Interviewer: What is the target?

Designer: Ribosome-binding factor A from Planctomycetota, possibly just one domain of it. The binder is a nanobody. Every structure and binding outcome here is computed, not measured.

Interviewer: The target sequence is: MTRRLEKVKGLIEQEISKVILYKLQDPRINLAATLTRVEPSPDLRMAKVFVSIKGDESTQKDILYALRHAKGYIQSEIASHLQLKNTPSLTFYLDEGKRKVGMSWN

The starting nanobody is: QVQLVQSGGGLVQAGGSLRLSCAASVRVTSLNLIGWYRQAPGKQRELVADIDSDGETYYADSGKGRFTISRDNAKNTVYLQMNRLKPEDTAVYYCHASLYSRRAEDAWGQGTQVTVSS

Predicted structure:
């Protein structure tokens, strides 16, 4: 895995950012969530999508669920704009770093 | 357009188990999400669990560790296994499906009563 994977990662990041900012019709997501990075699997079948979300823990959980509701739409936008062999299955994660107290990683 | 037909439910003692079923009129893998909400008297309808087209599951905190969602793609059916039931789980349970869309398009099952006696 190599330059091709890094190029595809960049293309996926660009497309997801456009969908989050401009294409979704969900103001919870549009106003509060920003893509920070994507970690695709080497075979491009899956990708971890990290987002920064404004707000408290309750708000962050609501917006992560809203992204899960939009997952199918986001995946179909990637498929239509990128000529990938397979559409990667997306999983969304909060990218805020770990809280120090009570967490296993910081 | 999408029809969701529920079965299962009923009366059970606390600590018991029930399995809910929901049959879809389309392939469940063509749905964005399918799962269950519940509504107790005087309360808002709340998410219980769902499964997406890729098979990834989500569980609300109220049933986490006690409830298991699964699907049978050949039968176009999704199941909710509810174990160690509590009186607080008493509610009407609704199967729910979300379609791929820029806007949410939803289908709802008819509802089934689950009653957990102490």
């Amino acid at each position: 895995m190599t330059r091709r994977l890094e190029k595809v990662k960049g293309l996926i990041e660009q497309e997801i950012s456009k969908v989050i900012l401009y294409k979704l019709q969900d103001p919870r997501i549009n106003l509060a969530a920003t893509l920070t990075r994507v970690e695709p699997s080497p075979d491009l079948r899956m990708a971890k999508v990290f987002v920064s979300i404004k707000g408290d823990e309750s708000t962050q959980k609501d917006i992560l669920y809203a992204l899960r509701h939009a997952k199918g739409y986001i995946q179909s936008e990637i498929a239509s704009h990128l000529q990938l062999k397979n559409t990667p299955s997306l999983t969304f994660y909060l990218d805020e770093g770990k809280r120090k107290v009570g967490m296993s990683w910081n | 357009q999408v029809q969701l037909v529920q079965s299962g439910g009923g009366l059970v003692q606390a600590g018991g188990s029930l399995r809910l079923s929901c049959a879809a009129s389309v392939r469940v893998t063509s749905l964005n999400l399918i799962g269950w909400y519940r509504q107790a008297p005087g309360k808002q309808r709340e998410l219980v669990a769902d499964i997406d087209s890729d098979g990834e599951t989500y569980y609300a905190d109220s049933g986490k560790g006690r409830f298991t969602i699964s699907r049978d793609n050949a039968k176009n059916t999704v199941y909710l296994q509810m174990n160690r039931l509590k009186p607080e789980d008493t509610a009407v349970y609704y199967c729910h499906a979300s379609l791929y869309s820029r806007r949410a398009e939803d289908a709802w099952g008819q509802g089934t009563q689950v009653t957990v006696s102490s």

Which site are we considering?

Designer: Numbering each chain sequentially, without an antibody scheme, it spans the target's helical stretch from Tyr65 to Gln75, a segment from Tyr22 to Ile29 that includes a loop, and strand residues Ser89 and Leu90. The starting nanobody, our first reference, has no reliably predicted pose.

Interviewer: Take the binder's leucine 33 to arginine in CDR1, with tyrosine 100 to tryptophan in CDR3. Is affinity enhanced over the reference?

Designer: No, predicted affinity is diminished. Neither design settles into a dependable pose, so contacts cannot explain why.

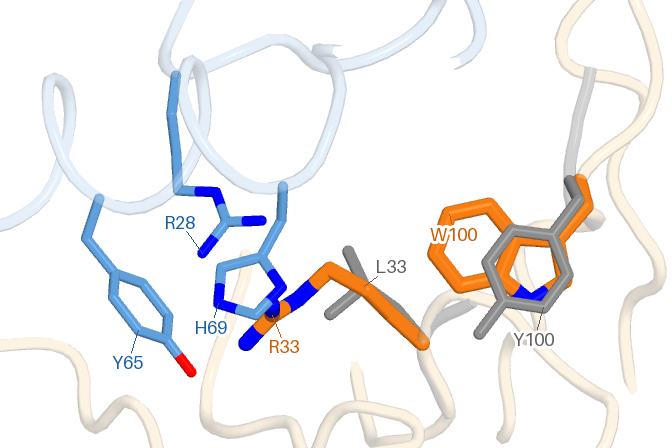
Leucine 33 to arginine and tyrosine 100 to tryptophan near target Arg28, Tyr65 and His69, with old side chains gray, new ones orange and target residues blue. In every panel, a dashed line is a polar contact in that particular model; the description keeps to bonds found in a majority of the models.

Interviewer: Does threonine 29 to serine in CDR1, with alanine 104 to proline in CDR3, hold the target more tightly?

Designer: Seemingly yes, in the prediction, and this becomes the reference. A credible pose appears, with Pro104 against the target's Asp26, while Ser29 makes no lasting contact. Proline may stiffen CDR3 into a useful shape, though neither edit is tried alone.

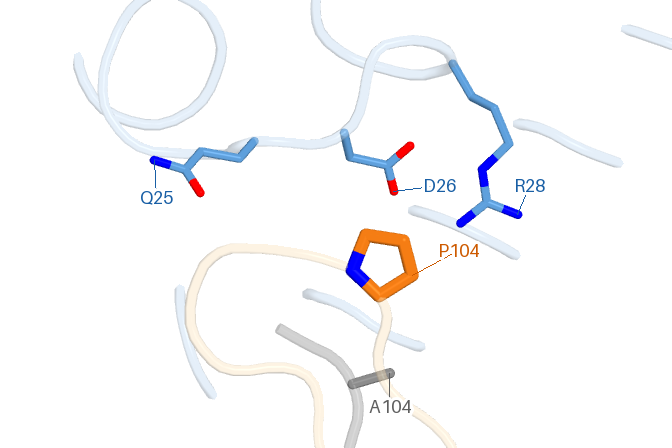
Alanine 104 to proline beside target Gln25, Asp26 and Arg28.

Interviewer: True or false: isoleucine 51 to serine in CDR2, with histidine 96 to valine and tyrosine 100 to leucine in CDR3, weakens binding.

Designer: True, predicted binding is much weaker, and the pose turns uncertain. Ile51 and His96 only graze the target, but Tyr100 nestles against its Leu24, Asp26, His69 and Ala70 and hydrogen-bonds to Asp26. Leucine lacks both ring and hydroxyl, making that edit the likeliest cause.

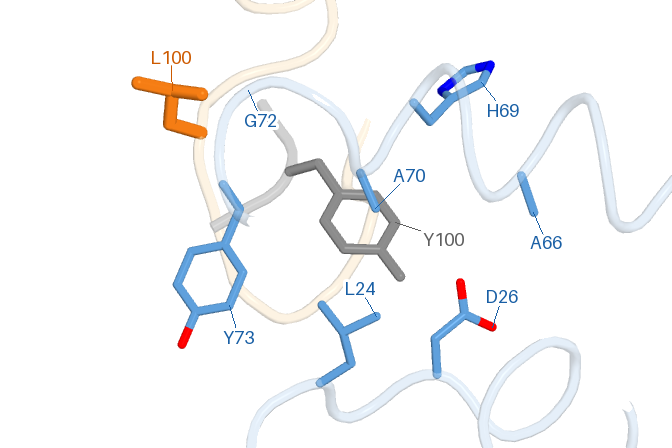
Tyrosine 100 to leucine, overlaid on the earlier pose near target Leu24, Asp26, His69 and Ala70.

Interviewer: Is affinity enhanced by asparagine 32 to histidine in CDR1, with proline 104 to glutamine?

Designer: No, computed affinity is greatly diminished, with no trustworthy pose. In the reference, Asn32 hydrogen-bonds to the backbone of target His69 and Pro104 rests on Asp26. Losing that bond or proline's rigidity could be responsible.

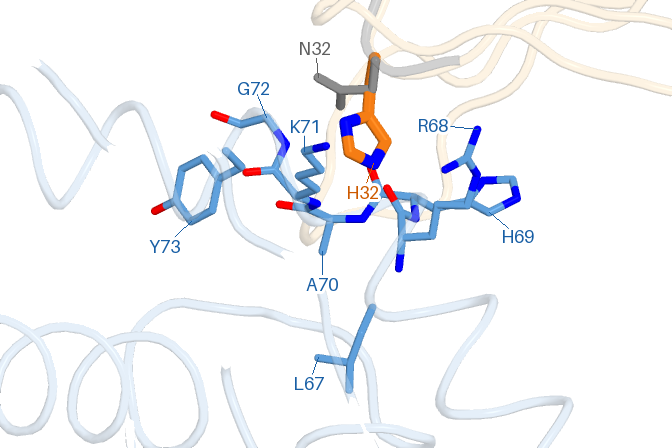
Asparagine 32 to histidine, overlaid on the earlier pose near target Arg68, His69 and Ala70.

Interviewer: Does serine 98 to lysine in CDR3, with tyrosine 100 to valine, tighten the hold?

Designer: Seemingly not; the modelled grip loosens, and the placement becomes unclear. Ser98 lies against target His69 and hydrogen-bonds to it, perhaps leaving no room for lysine. Valine also cannot match Tyr100's reach.

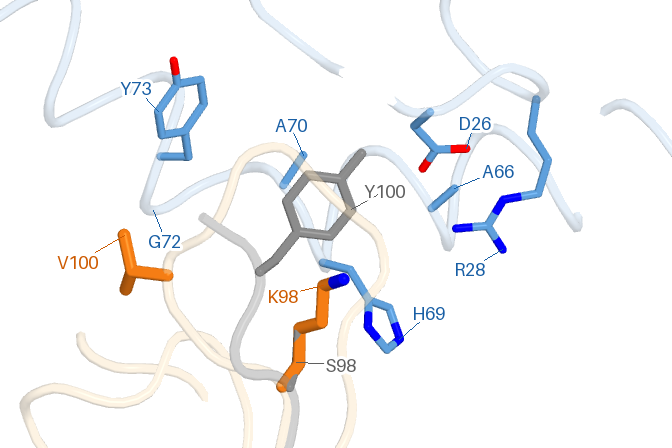
Serine 98 to lysine and tyrosine 100 to valine, overlaid on the earlier pose near target Asp26, His69 and Ala70.

Interviewer: True or false: leucine 99 to asparagine with aspartate 106 to tyrosine, both in CDR3, makes a weaker binder.

Designer: True, it is predicted to be weaker, without a settled pose. Leu99 has no steady contact and Asp106 only brushes target His69, so the contacts offer little explanation.

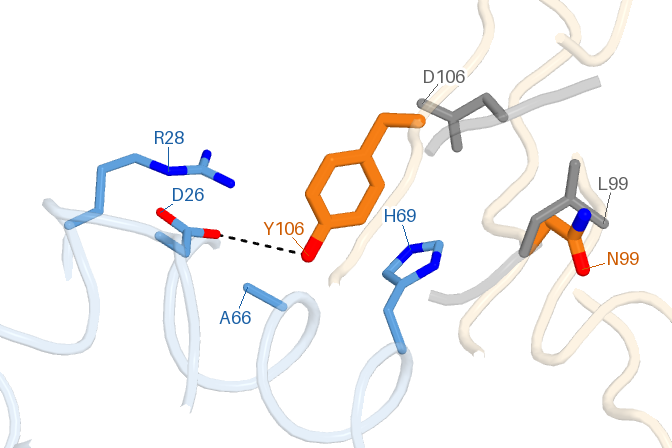
Leucine 99 to asparagine and aspartate 106 to tyrosine near target Asp26, Arg28 and His69.

Interviewer: Does aspartate 54 to tryptophan in CDR2, with serine 101 to lysine in CDR3, enhance affinity?

Designer: No, expected affinity is diminished, and the pose is in doubt. Asp54 forms a salt bridge with target Lys71 and a hydrogen bond with Ser89, whereas Ser101 just skims Tyr73. Bulky, neutral tryptophan cannot pair with that charge, which plausibly contributes.

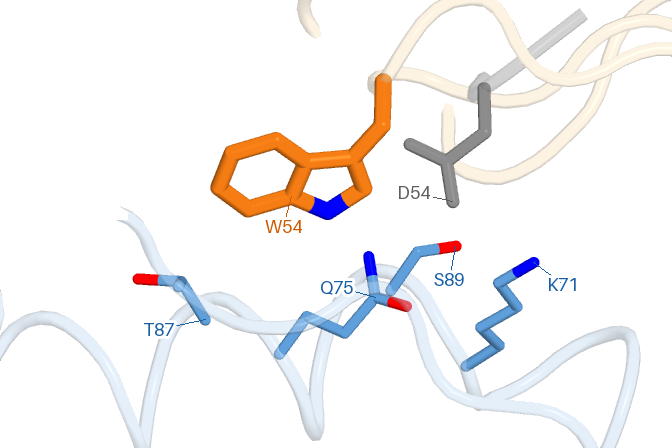
Aspartate 54 to tryptophan near target Lys71, Gln75 and Ser89.

Interviewer: Take isoleucine 51 to valine, serine 98 to glycine and, in CDR3, arginine 102 to phenylalanine. Is the hold tighter?

Designer: Seemingly not; the predicted grip loosens sharply, leaving no reliable pose. Arg102 lies along target Lys23, Gln25 and Tyr73 and hydrogen-bonds to the backbones of the first two. Phenylalanine's side chain cannot donate hydrogen bonds, but Ser98's bond to His69 goes too, so the cause is not isolated.

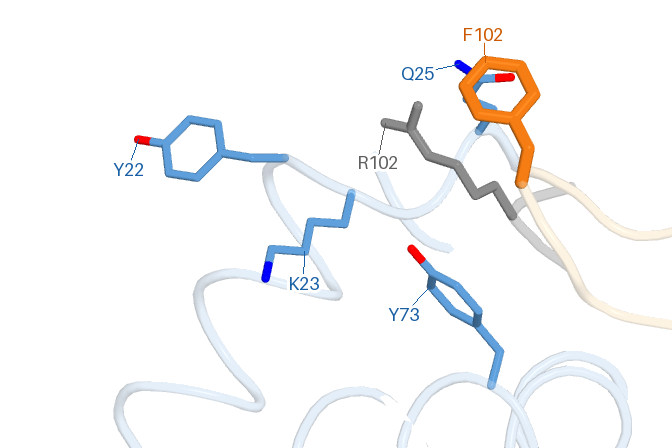
Arginine 102 to phenylalanine, overlaid on the earlier pose near target Lys23, Gln25 and Tyr73.

Interviewer: True or false: leucine 33 to valine, serine 101 to asparagine and proline 104 to glycine together weaken binding.

Designer: True, the prediction is far weaker binding and an unresolved pose. Leu33 fits against target Tyr65, Arg68 and His69, which shorter valine may struggle to reach. Glycine also frees the backbone that Pro104 restrains.

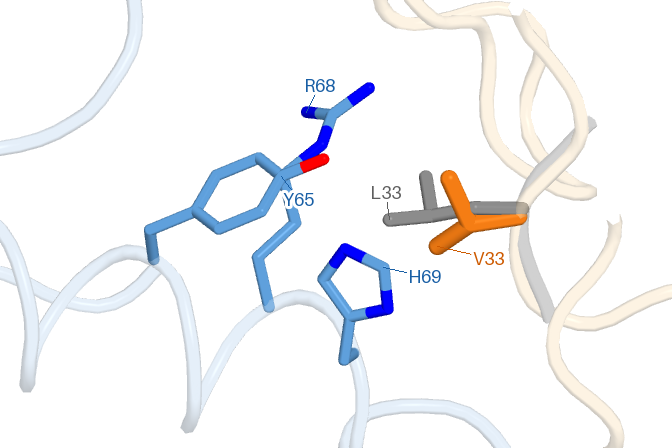
Leucine 33 to valine near target Tyr65, Arg68 and His69.

Interviewer: Is affinity enhanced by threonine 57 to isoleucine in CDR2, with leucine 99 to asparagine?

Designer: No, predicted affinity is diminished, though a pose survives. Position 57 grazes target Arg68 either way, and position 99 still has no steady contact. Tyr100, however, stops packing against Asp26, so the edit next door may be shifting the loop.

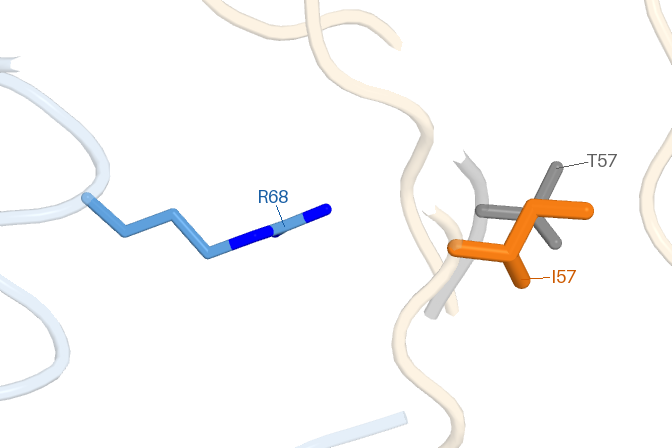
Threonine 57 to isoleucine beside target Arg68.

Interviewer: Does serine 98 to arginine, with aspartate 106 to glycine, grip more tightly?

Designer: Seemingly not; the computed grip is much looser, with no clear pose. Both original residues meet target His69, Ser98 closely and Asp106 lightly. Like lysine, arginine may be too large at 98.

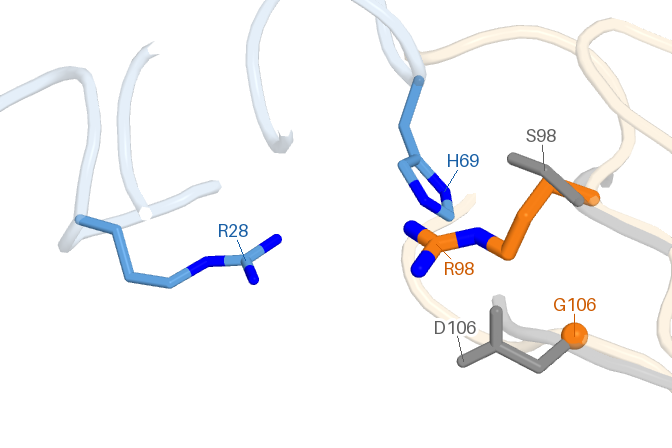
Serine 98 to arginine and aspartate 106 to glycine, overlaid on the earlier pose near target Arg28 and His69.

Interviewer: True or false: serine 53 to asparagine in CDR2, with serine 98 to glycine, makes a weaker binder.

Designer: False, it is predicted to be stronger, and becomes the reference. Asn53 lightly touches target Lys71, Gly72 and Gln75, where serine had no steady contact. Gly98 only brushes His69, and the binder's Asn32 loses its hydrogen bond, but Leu99's backbone now bonds to His69 and Tyr100 adds packing on Tyr73. Glycine may let CDR3 settle differently. It also appeared in the poorer variant carrying Phe102, so it guarantees nothing.

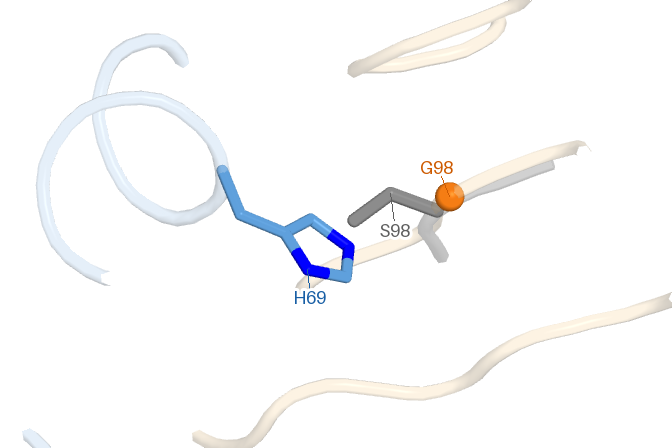
Serine 98 to glycine beside target His69.

Interviewer: Does tyrosine 100 to phenylalanine, with serine 101 to glycine, enhance affinity?

Designer: No, modelled affinity is greatly diminished. The ring leaves target Leu24, Asp26, His69 and Ala70 and sits against Gly72, Tyr73 and Ser76. Binder Asn32 gains bonds to the target backbone, but Asp54 loses one to Gln75 and Arg102 stops packing on Lys23. Tyrosine's hydroxyl probably anchors the ring at Asp26, although Gly101, still skimming Tyr73, may also loosen the loop.

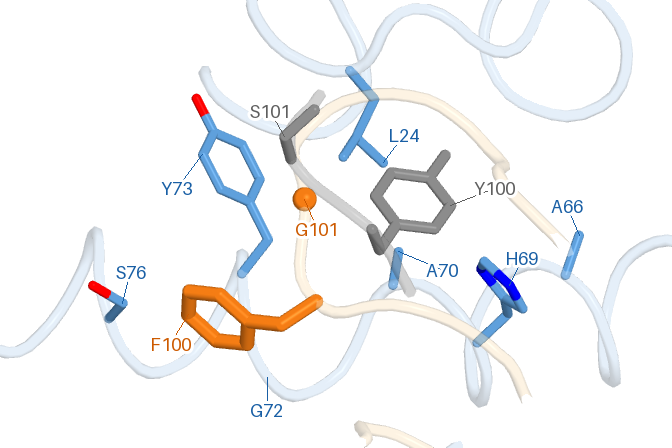
Tyrosine 100 to phenylalanine and serine 101 to glycine near target Leu24, His69, Tyr73 and Ser76.

Interviewer: Does glycine 98 to alanine, with leucine 99 to aspartate, hold on more tightly?

Designer: Seemingly not; the expected grip loosens greatly, and no pose stands out. Leu99 bonds to target His69 through its backbone, so an added methyl next door or a new charge could disturb the necessary loop shape.

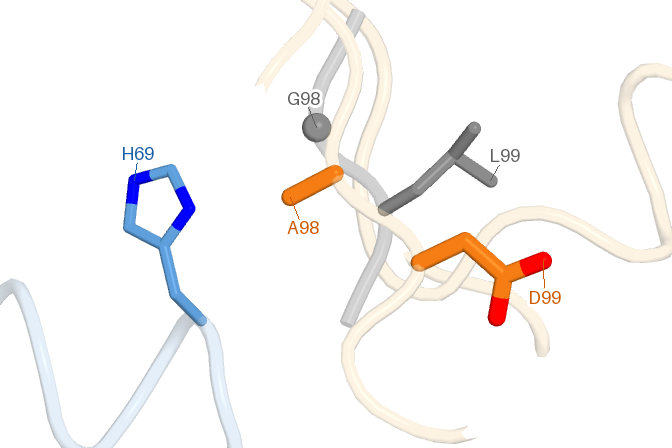
Glycine 98 to alanine and leucine 99 to aspartate beside target His69.

Interviewer: True or false: asparagine 53 back to serine, glycine 98 to alanine and aspartate 106 to tyrosine weaken binding.

Designer: True, predicted binding is much weaker, with an uncertain pose. All three original residues touch the target only lightly, which explains little. Ala98 and Tyr106 have each appeared in another poorer variant, but never alone.

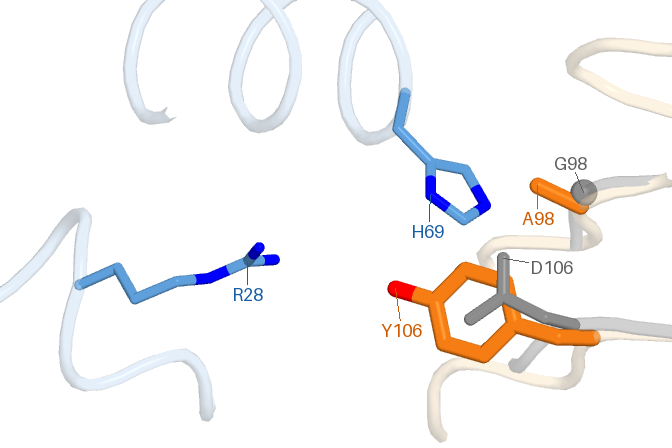
Glycine 98 to alanine and aspartate 106 to tyrosine, overlaid on the earlier pose near target Arg28 and His69.

Interviewer: Is affinity enhanced by aspartate 52 to glutamine in CDR2, with serine 101 to leucine?

Designer: No, computed affinity falls steeply, and the pose becomes unreliable. Asp52 forms salt bridges with both Arg68 and Lys71 of the target. Neutral glutamine can make neither, which probably matters more than changing Ser101's faint contact.

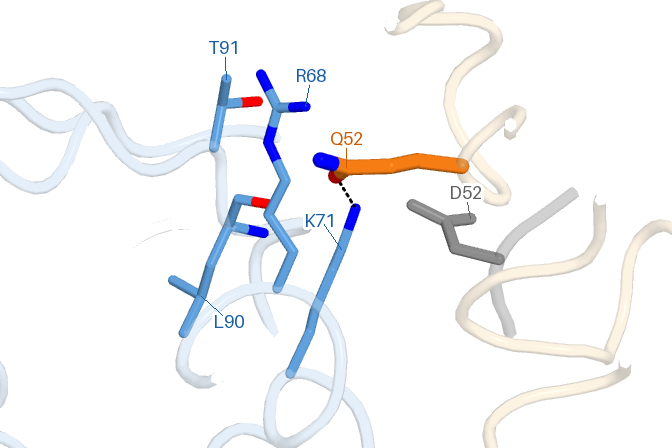
Aspartate 52 to glutamine near target Arg68 and Lys71.

Interviewer: Take leucine 33 to valine, aspartate 50 to tyrosine in CDR2, and serine 101 to leucine. Is the hold tighter?

Designer: Seemingly not; the predicted grip is far looser, without a dependable pose. Tyrosine removes Asp50's salt bridge to target Arg68, while valine shortens a side chain that rests on that same arginine. Either could hurt, as could Leu101.

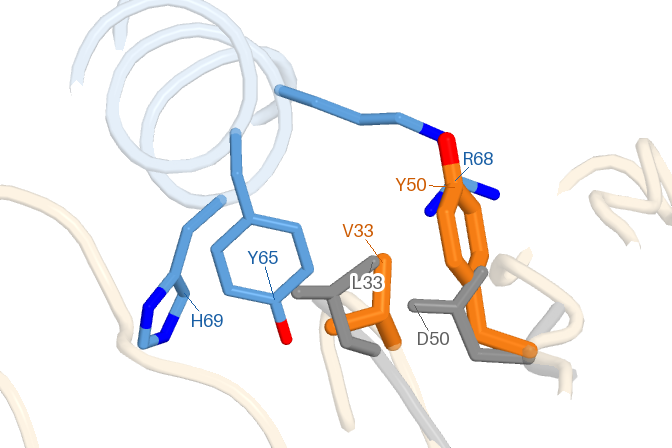
Leucine 33 to valine and aspartate 50 to tyrosine, overlaid on the earlier pose near target Tyr65, Arg68 and His69.

Interviewer: True or false: threonine 57 to isoleucine and tyrosine 58 to phenylalanine in CDR2, with serine 101 to asparagine, weaken binding.

Designer: False, predicted binding is stronger, and this becomes the reference. Positions 57 and 58 still graze target Arg68, and 101 still grazes Tyr73, so contacts do not explain the gain. Ile57 and Asn101 both appeared in poorer variants, showing how much accompanying edits can matter.

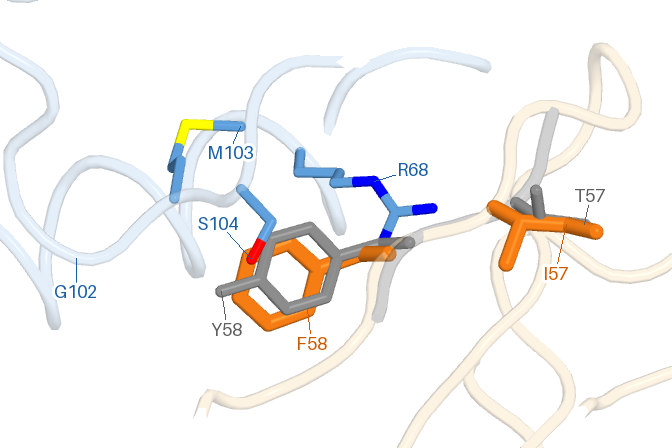
Threonine 57 to isoleucine and tyrosine 58 to phenylalanine near target Arg68.

Interviewer: Which design is best overall?

Designer: That last one, with a confidently modelled interface and far better predicted binding than the start. It carries Ser29, Asn53, Ile57, Phe58, Gly98, Asn101 and Pro104.

Its sequence is: QVQLVQSGGGLVQAGGSLRLSCAASVRVSSLNLIGWYRQAPGKQRELVADIDNDGEIFYADSGKGRFTISRDNAKNTVYLQMNRLKPEDTAVYYCHAGLYNRRPEDAWGQGTQVTVSS

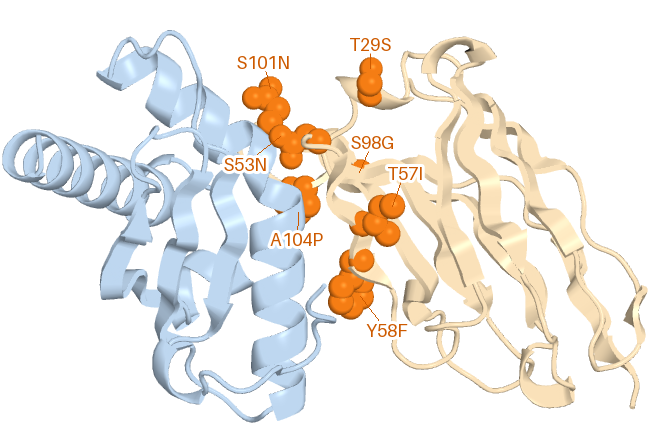
The whole final complex, with the target pale blue, the binder pale orange and side chains that differ from the start as orange spheres.

Interviewer: What does this target want from a binder?

Designer: The predictions favor acidic side chains at binder positions 50, 52 and 54, facing the target's Arg68 and Lys71. Beside them, the binder's Leu33 and framework Leu47 pack against target Tyr65, and framework Tyr37 hydrogen-bonds to it.

In CDR3, they favor tyrosine at 100, with its ring among target Leu24, His69, Ala70 and Tyr73 and its hydroxyl available to Asp26. Arginine suits 102, bonding to the target's backbone at Lys23 and Gln25. Glycine at 98, leucine at 99 and proline at 104 appear to support that loop's shape.

They disfavor neutralizing the aspartates, replacing Tyr100, Arg102 or Pro104, shortening Leu33, or putting long basic side chains at 98. Because every variant combines edits, each of these preferences remains an inference.